# A nanobody against the regulatory protein MunI

The surface that this nanobody covered on the bacterial regulatory protein MunI was built from helices and the loops beside them. It offered an aromatic and aliphatic patch, bordered by polar and charged side chains.

Target sequence: MIKKHANLIRLGNQIRDIRTSKGFSQEGLAAAATLGRTYMGRVERGEQNISIQNLIKIAFVLNVDVGDLIPPLSALENPIQ

Starting nanobody: QVQLVESGGGLVQAGGSLRLSCAASGSVSRIGFLGWYRQAPGKERELVAAIIIVIDATYYADSVKGRFTISRDNAKNTVYLQMNSLKPEDTAVYYCAAELSRRIYFYWGQGTQVTVSS

Here is the predicted structure of the unmutated complex.
Amino acid sequence: MIKKHANLIRLGNQIRDIRTSKGFSQEGLAAAATLGRTYMGRVERGEQNISIQNLIKIAFVLNVDVGDLIPPLSALENPIQ
Amino acid sequence: QVQLVESGGGLVQAGGSLRLSCAASGSVSRIGFLGWYRQAPGKERELVAAIIIVIDATYYADSVKGRFTISRDNAKNTVYLQMNSLKPEDTAVYYCAAELSRRIYFYWGQGTQVTVSS
């Protein structure tokens, strides 16, 4: 069980921004990435600590580098502690 | 650089068919995404269909599934959109779009008008 965390919200927002800029529906992205519809919704809302493998699937569908899906460090909170 | 030239638009009766073509030139070997977007007056541009080259997969908007088919001819560097069972709601300017692999940047054609009359 992964708690909702500010960094997960920021990651989910960045994924959503890129997805919508390219015109994919949330359901369509999930299907193309072989992810569950509910899972994709949780990822975009910051309610899921997405695995790196699932993030890579999303990157392949969206045709971006995995790093492009991750907010810059300046936009993230330090999670140490 | 990628240049995209669309053709095949026009006026068609509801229930009819059209095939759009998009000829790509320039740095075509680096293209990772090829798609068709459309924009009706006063509406946002929406993704209609795409080929996601790296994973050899296709994407279709729910509104066109079963009616539209995207395909490509690699020898001619051309992507096609076969549009069947056309509805007045499909009326829009259709744009071909391409994106180089691992880039967040779209290259666009000039667009071709599709008008579906009742």

Residues are numbered sequentially along each chain, without an antibody numbering scheme. All structures and effects on binding were computed, so they are plausible estimates and not measurements.

In the starting model, the binder's CDR1, CDR2 and framework covered target F24, while CDR2 also reached F60 and V61. CDR3 ran along the polar border at target K22, N63 and D65. Each mutant was made from the best design so far, the incumbent, and compared with it.

## The polar border at K22 and N63

Changing E to D at position 99 of CDR3 was predicted to be tolerated, and the starting design remained the incumbent. Binder E99 had formed a salt bridge with target K22 and a hydrogen bond with target N63. The shorter aspartate kept only the salt bridge, which suggested that the hydrogen bond contributed little.

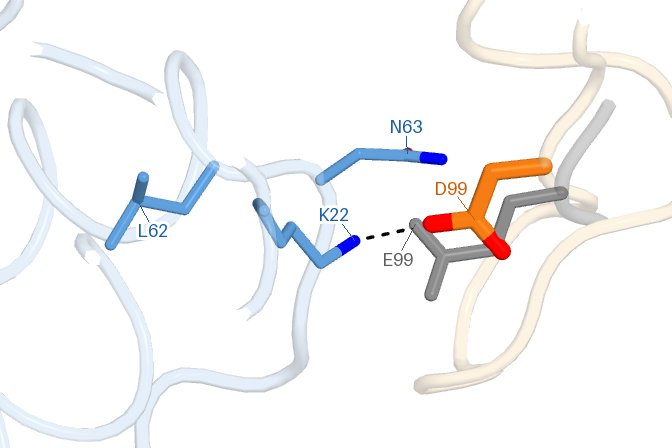
E to D at position 99, with the old side chain gray, the new one orange and target K22, L62 and N63 blue. Only one of the repeated predictions is pictured each time, with dashes for its possible hydrogen bonds; only those that persist from model to model count as bonds in the text.

A mutant combining F to S at position 33 with S to D at position 101 was a poorer predicted binder. In CDR1, F33 had rested against target F24 and N63, whereas S101 in CDR3 only grazed N63. The mutant could not be placed reliably on the target. Loss of the aromatic ring was a plausible cause, but the mutations were not separated.

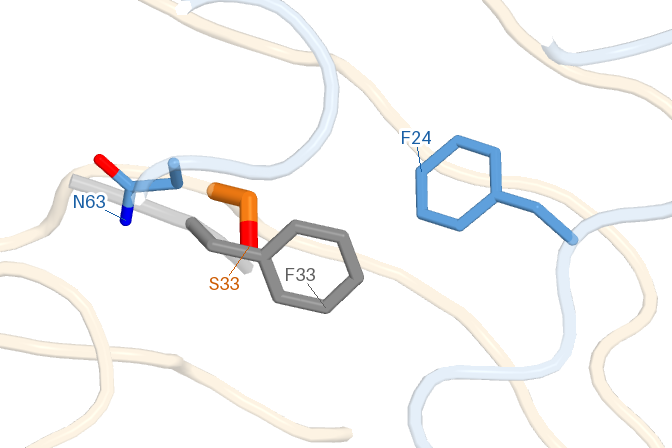
F to S at position 33, beside target F24 and N63.

Together, E to N at position 99 and I to L at position 104 were predicted to improve binding, and both were carried forward. Binder N99 hydrogen-bonded to target K22, giving up the salt bridge and the bond to N63. L104 settled against target V64, which isoleucine had scarcely reached. Leucine branches farther from the backbone and may have fitted better, although either mutation could have supplied the gain.

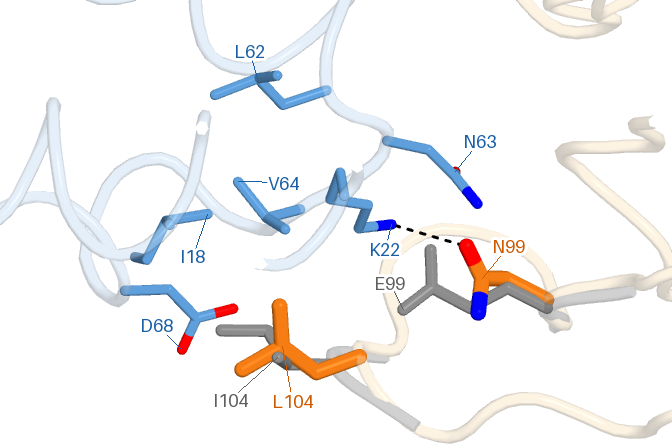
E to N at position 99 and I to L at position 104, among target I18, K22, L62, N63, V64 and D68.

With F to D at position 106, the nanobody was less likely to bind, by the model. This CDR3 ring had lain against target K22, and the mutant yielded no dependable pose. An acid might seem a natural partner for lysine, but lysine also has a long hydrocarbon stem, which a ring can cover and aspartate cannot.

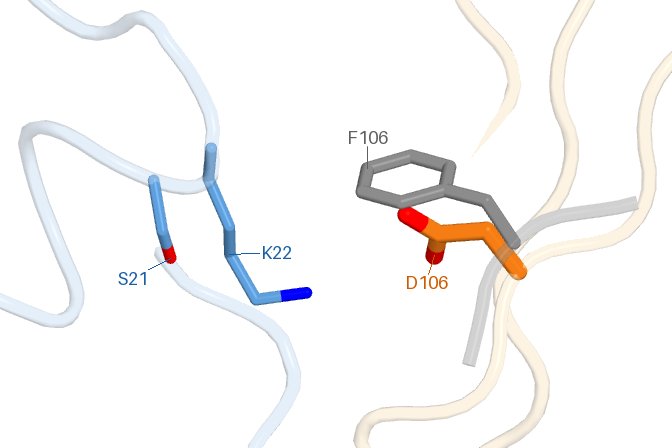
F to D at position 106, beside target S21 and K22.

The mutation of L to F at position 100 left predicted binding about the same and was not kept. Both residues hydrogen-bonded to target N63 through the CDR3 backbone, an interaction available to either hydrophobic side chain.

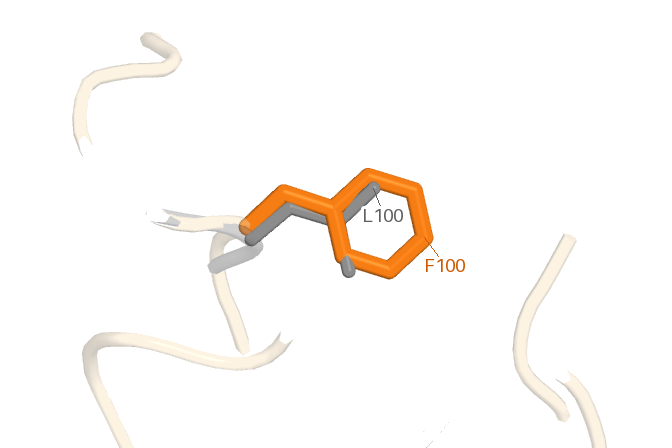
L to F at position 100 of the binder.

## CDR1, CDR2 and CDR3 around F60 and N63

Pairing I to N at position 52 with V to Y at position 54 was predicted to be severely damaging. These CDR2 residues had covered the hydrophobic patch, I52 at target F24 and V61, and V54 at target F60. No reliable complex emerged. A polar amide on a greasy surface and a bulky ring in a valine's place were both possible causes.

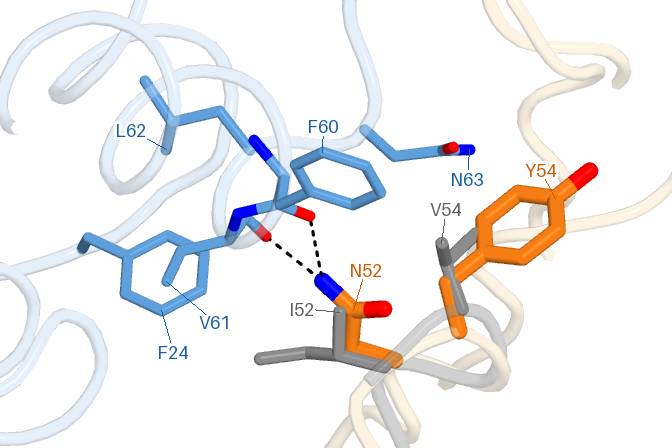
I to N at position 52 and V to Y at position 54, with target F24, F60, V61, L62 and N63.

Replacing G with R at position 32 gave a far poorer predicted binder. This CDR1 glycine had only brushed target N63, and the mutant's position on the target was uncertain. Arginine may have lacked room, or the loop may have needed a backbone shape that glycine permits.

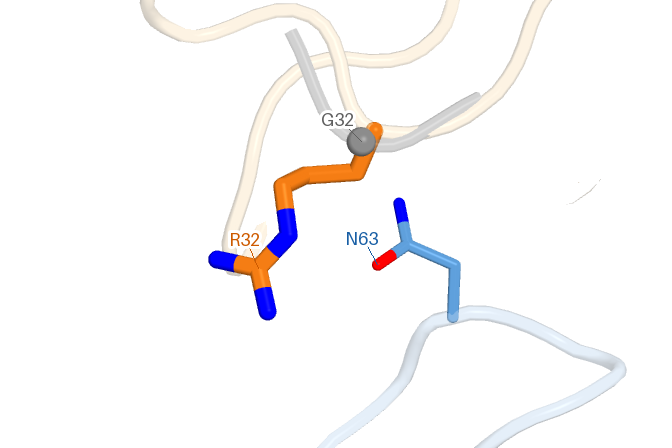
G to R at position 32, near target N63.

The model tolerated S to Y at position 101, without a gain that would displace the incumbent. Serine and tyrosine each made only glancing contact with target N63, so the ring apparently found space but nothing useful to cover.

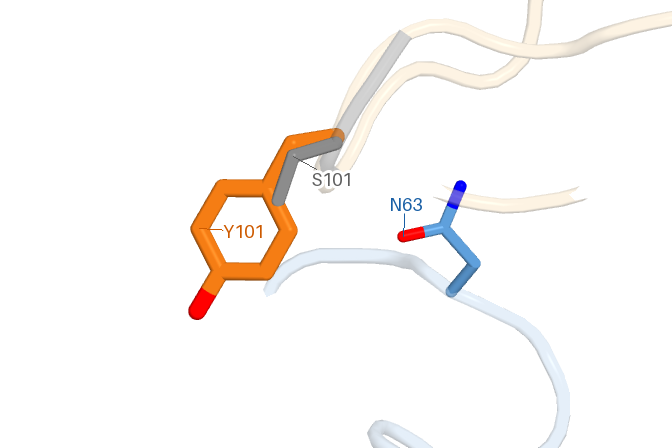
S to Y at position 101, near target N63.

On its own, V to Y at position 54 was predicted to impair binding. Tyrosine still lay against target F60, as valine had, so the contacts did not explain the loss. The effect was milder than in the earlier double mutant, suggesting that asparagine at position 52 had added harm of its own.

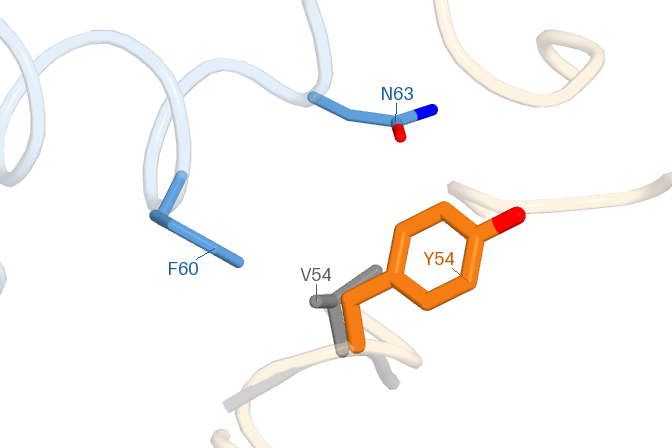
V to Y at position 54, beside target F60 and N63.

## The CDR3 backbone along N63

Changing L to E at position 100 made binding less likely, by the model. The backbone hydrogen bond to target N63 survived, and binder N99 even gained hydrogen bonds to that residue, leaving no obvious explanation in the contacts. Since phenylalanine had been tolerated, the position may have preferred a hydrophobic side chain to an acid.

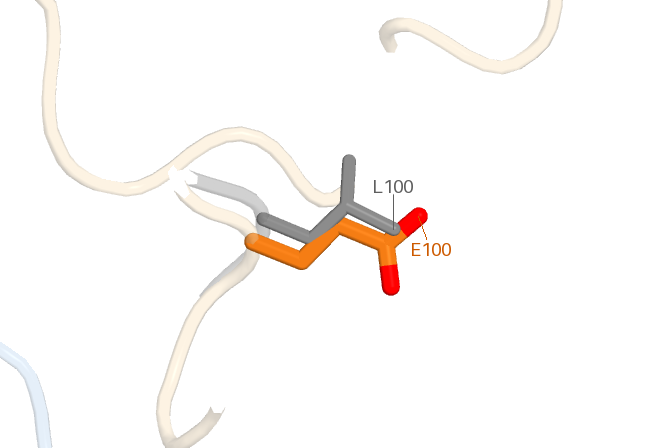
L to E at position 100 of the binder.

The mutation of R to S at position 103 was predicted to be advantageous, and this mutant became the incumbent. Arginine had made only marginal contact with target K22 and N63. With serine, the binder's backbone hydrogen-bonded to K22 and to the backbone of N63. The smaller side chain probably let the loop approach more closely, and removing a positive charge near the lysine may also have helped.

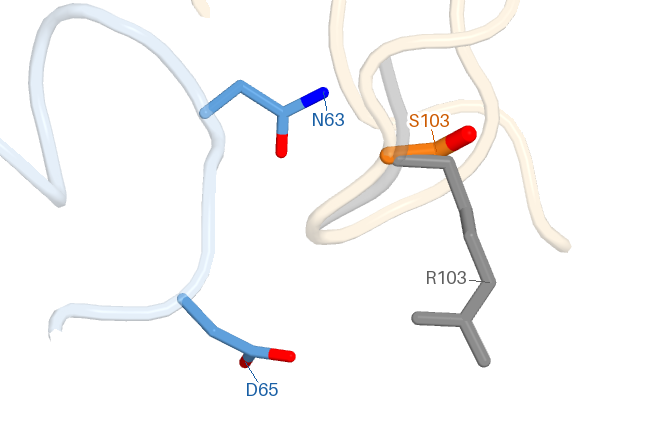
R to S at position 103, with target N63 and D65.

## From the hydrophobic patch to K22

A mutant carrying I to T at position 55 and F to I at position 106 was much less likely to bind, by the model. In CDR2, I55 had covered target F60 and V61, while F106 had covered target K22. Both mutations reduced the nonpolar surface available, but without a trustworthy pose or separate tests, the loss could not be apportioned.

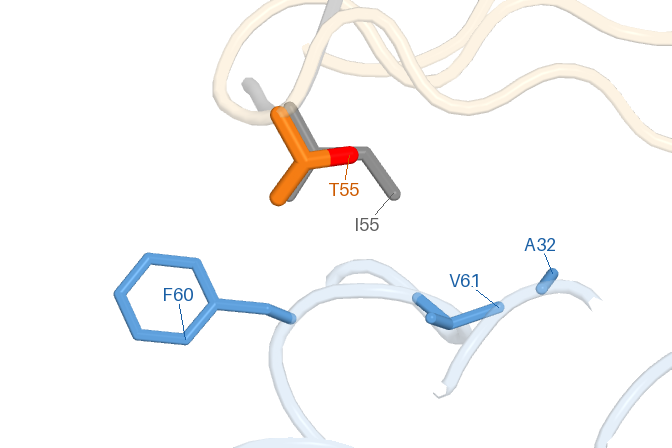
I to T at position 55, beside target A32, F60 and V61.

The single mutation of F to A at position 106 was predicted to impair binding greatly. Alanine made no lasting contact with the target, and binder N99 also lost its hydrogen bond to target K22. Elsewhere, framework D62 came close to the similarly charged target E27. As with aspartate at this position, the result suggested that the ring helped to seat the nanobody against K22.

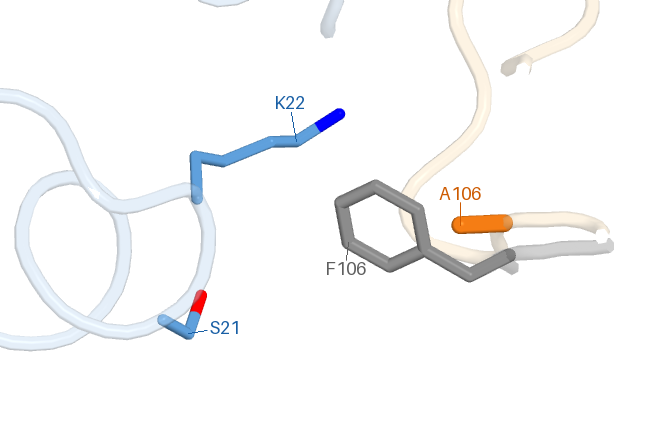
F to A at position 106, beside target S21 and K22.

## CDR3 and the loop from N63 to D65

Exchanging S for E at position 103 produced a much poorer predicted binder. The backbone hydrogen bonds to target K22 and N63 gave way to slight contact, and binder L104 lost its packing against target I18. A new hydrogen bond from binder N99 to target N63 did not compensate. Serine had now outperformed long side chains of both charges, which pointed to a preference for a small, neutral residue.

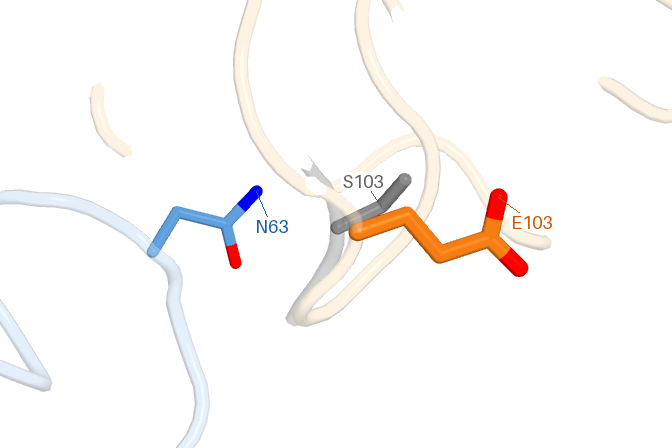
S to E at position 103, near target N63.

Tried again with binder S103 in place, S to Y at position 101 made little difference to predicted binding and was not retained. Tyrosine, like serine, merely skimmed target N63. Binder D62 moved near target E27, but this pairing of acids brought no evident net penalty.

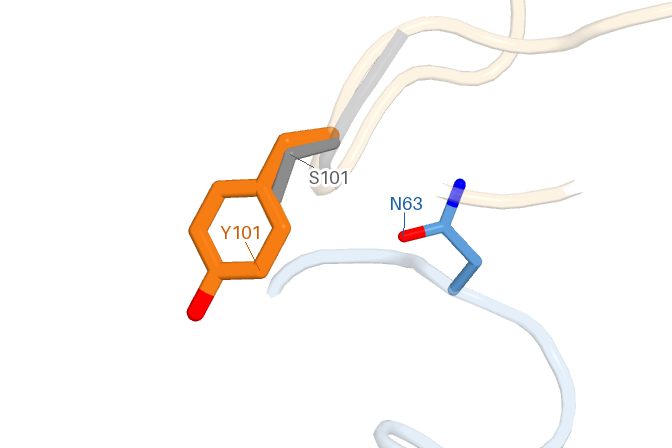
S to Y at position 101, shown with target N63.

The combination of L to F at position 100 and R to G at position 102 was predicted to improve binding, and both entered the incumbent. F100 kept the backbone hydrogen bond to target N63. R102 had also bonded to N63 through its backbone, besides lying against target V64 and D65 and forming a salt bridge with D65. Glycine surrendered those side-chain contacts and paired backbone to backbone with N63, while binder S103 lost its bonds to K22 and N63.

Glycine's flexibility may have allowed a fit that outweighed these losses. The earlier neutral result for F100 hinted that G102 mattered more, but glycine was never tested alone.

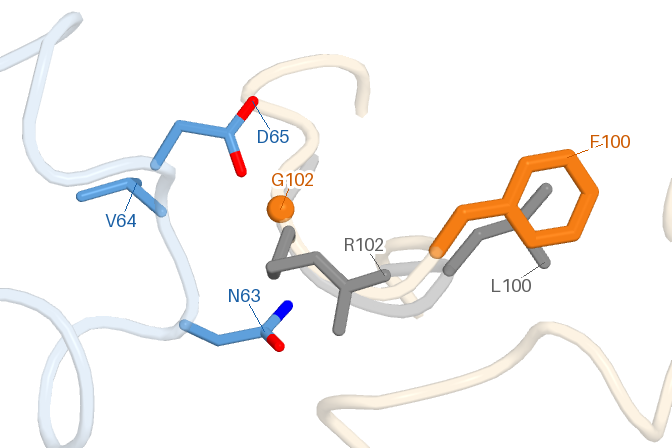
R to G at position 102 and L to F at position 100, with target N63, V64 and D65.

## CDR2 and the stretch from F24 to A32

With A to L at position 57, the nanobody was a better predicted binder and replaced the incumbent. Alanine had made no consistent contact, whereas leucine reached from CDR2 to target A32 on a helix. Binder I52 lost its contacts with target F24 and V61, so hydrophobic packing was redistributed. The target's small alanine presumably left room for a longer nonpolar partner.

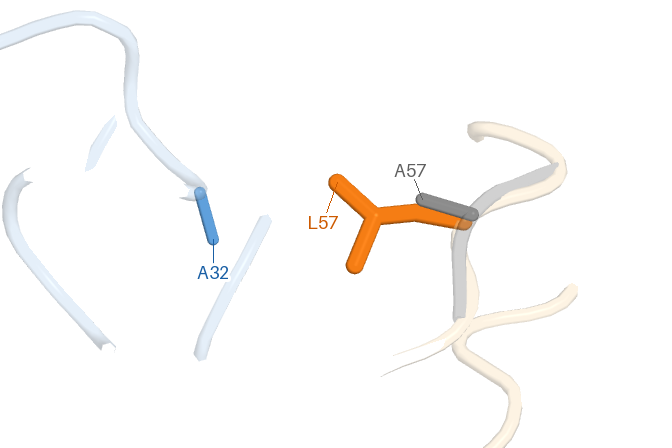
A to L at position 57, beside target A32.

Changing Y to D at position 59 was predicted to be highly damaging. This CDR2 tyrosine had lain against target F24 and G28 and hydrogen-bonded to the backbone of S25. Aspartate retained only the F24 contact, and binder F100 and G102 lost backbone hydrogen bonds to target N63. Those distant losses suggested that the tyrosine helped to orient the whole nanobody.

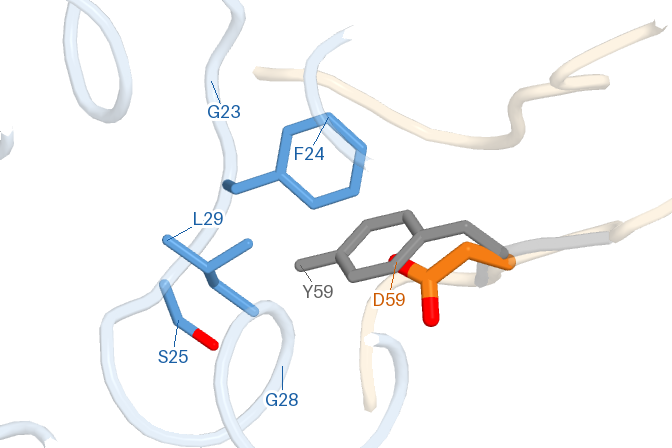
Y to D at position 59, with target G23, F24, S25, G28 and L29.

## The complete interface

The best design carried L57, N99, F100, G102, S103 and L104 in place of the starting residues. It was a far better predicted binder than the original nanobody, and its interface was modelled with confidence.

Final nanobody: QVQLVESGGGLVQAGGSLRLSCAASGSVSRIGFLGWYRQAPGKERELVAAIIIVIDLTYYADSVKGRFTISRDNAKNTVYLQMNSLKPEDTAVYYCAANFSGSLYFYWGQGTQVTVSS

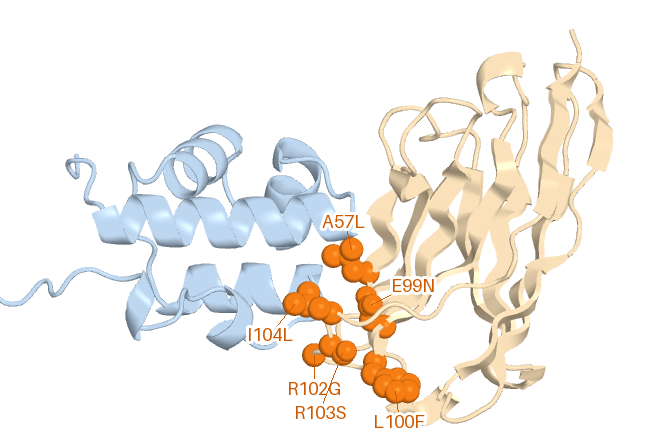
The final complex, with the target pale blue, the binder pale orange and the mutated side chains as orange spheres.

The predictions favored a binder that covered the hydrophobic patch with nonpolar side chains: F33, L47 and Y59 around target F24, the aliphatic V54 and I55 at F60, and L57 reaching A32. Y59 combined that packing with a hydrogen bond to the target's backbone. Target K22 was well served by the rings of binder Y37 and F106 and the amide of N99, with no need for a salt bridge. Along target N63, the preferred CDR3 bonded through its backbone, with a hydrophobic residue at 100, small neutral residues at 102 and 103, and L104 against target V64.

The predictions disfavored removing the rings at binder positions 59 and 106, placing arginine at 32 or tyrosine at 54, and introducing acids at 100 or 103. Polar replacements at 33, 52 and 55 also looked unpromising, although each was tested only alongside another mutation.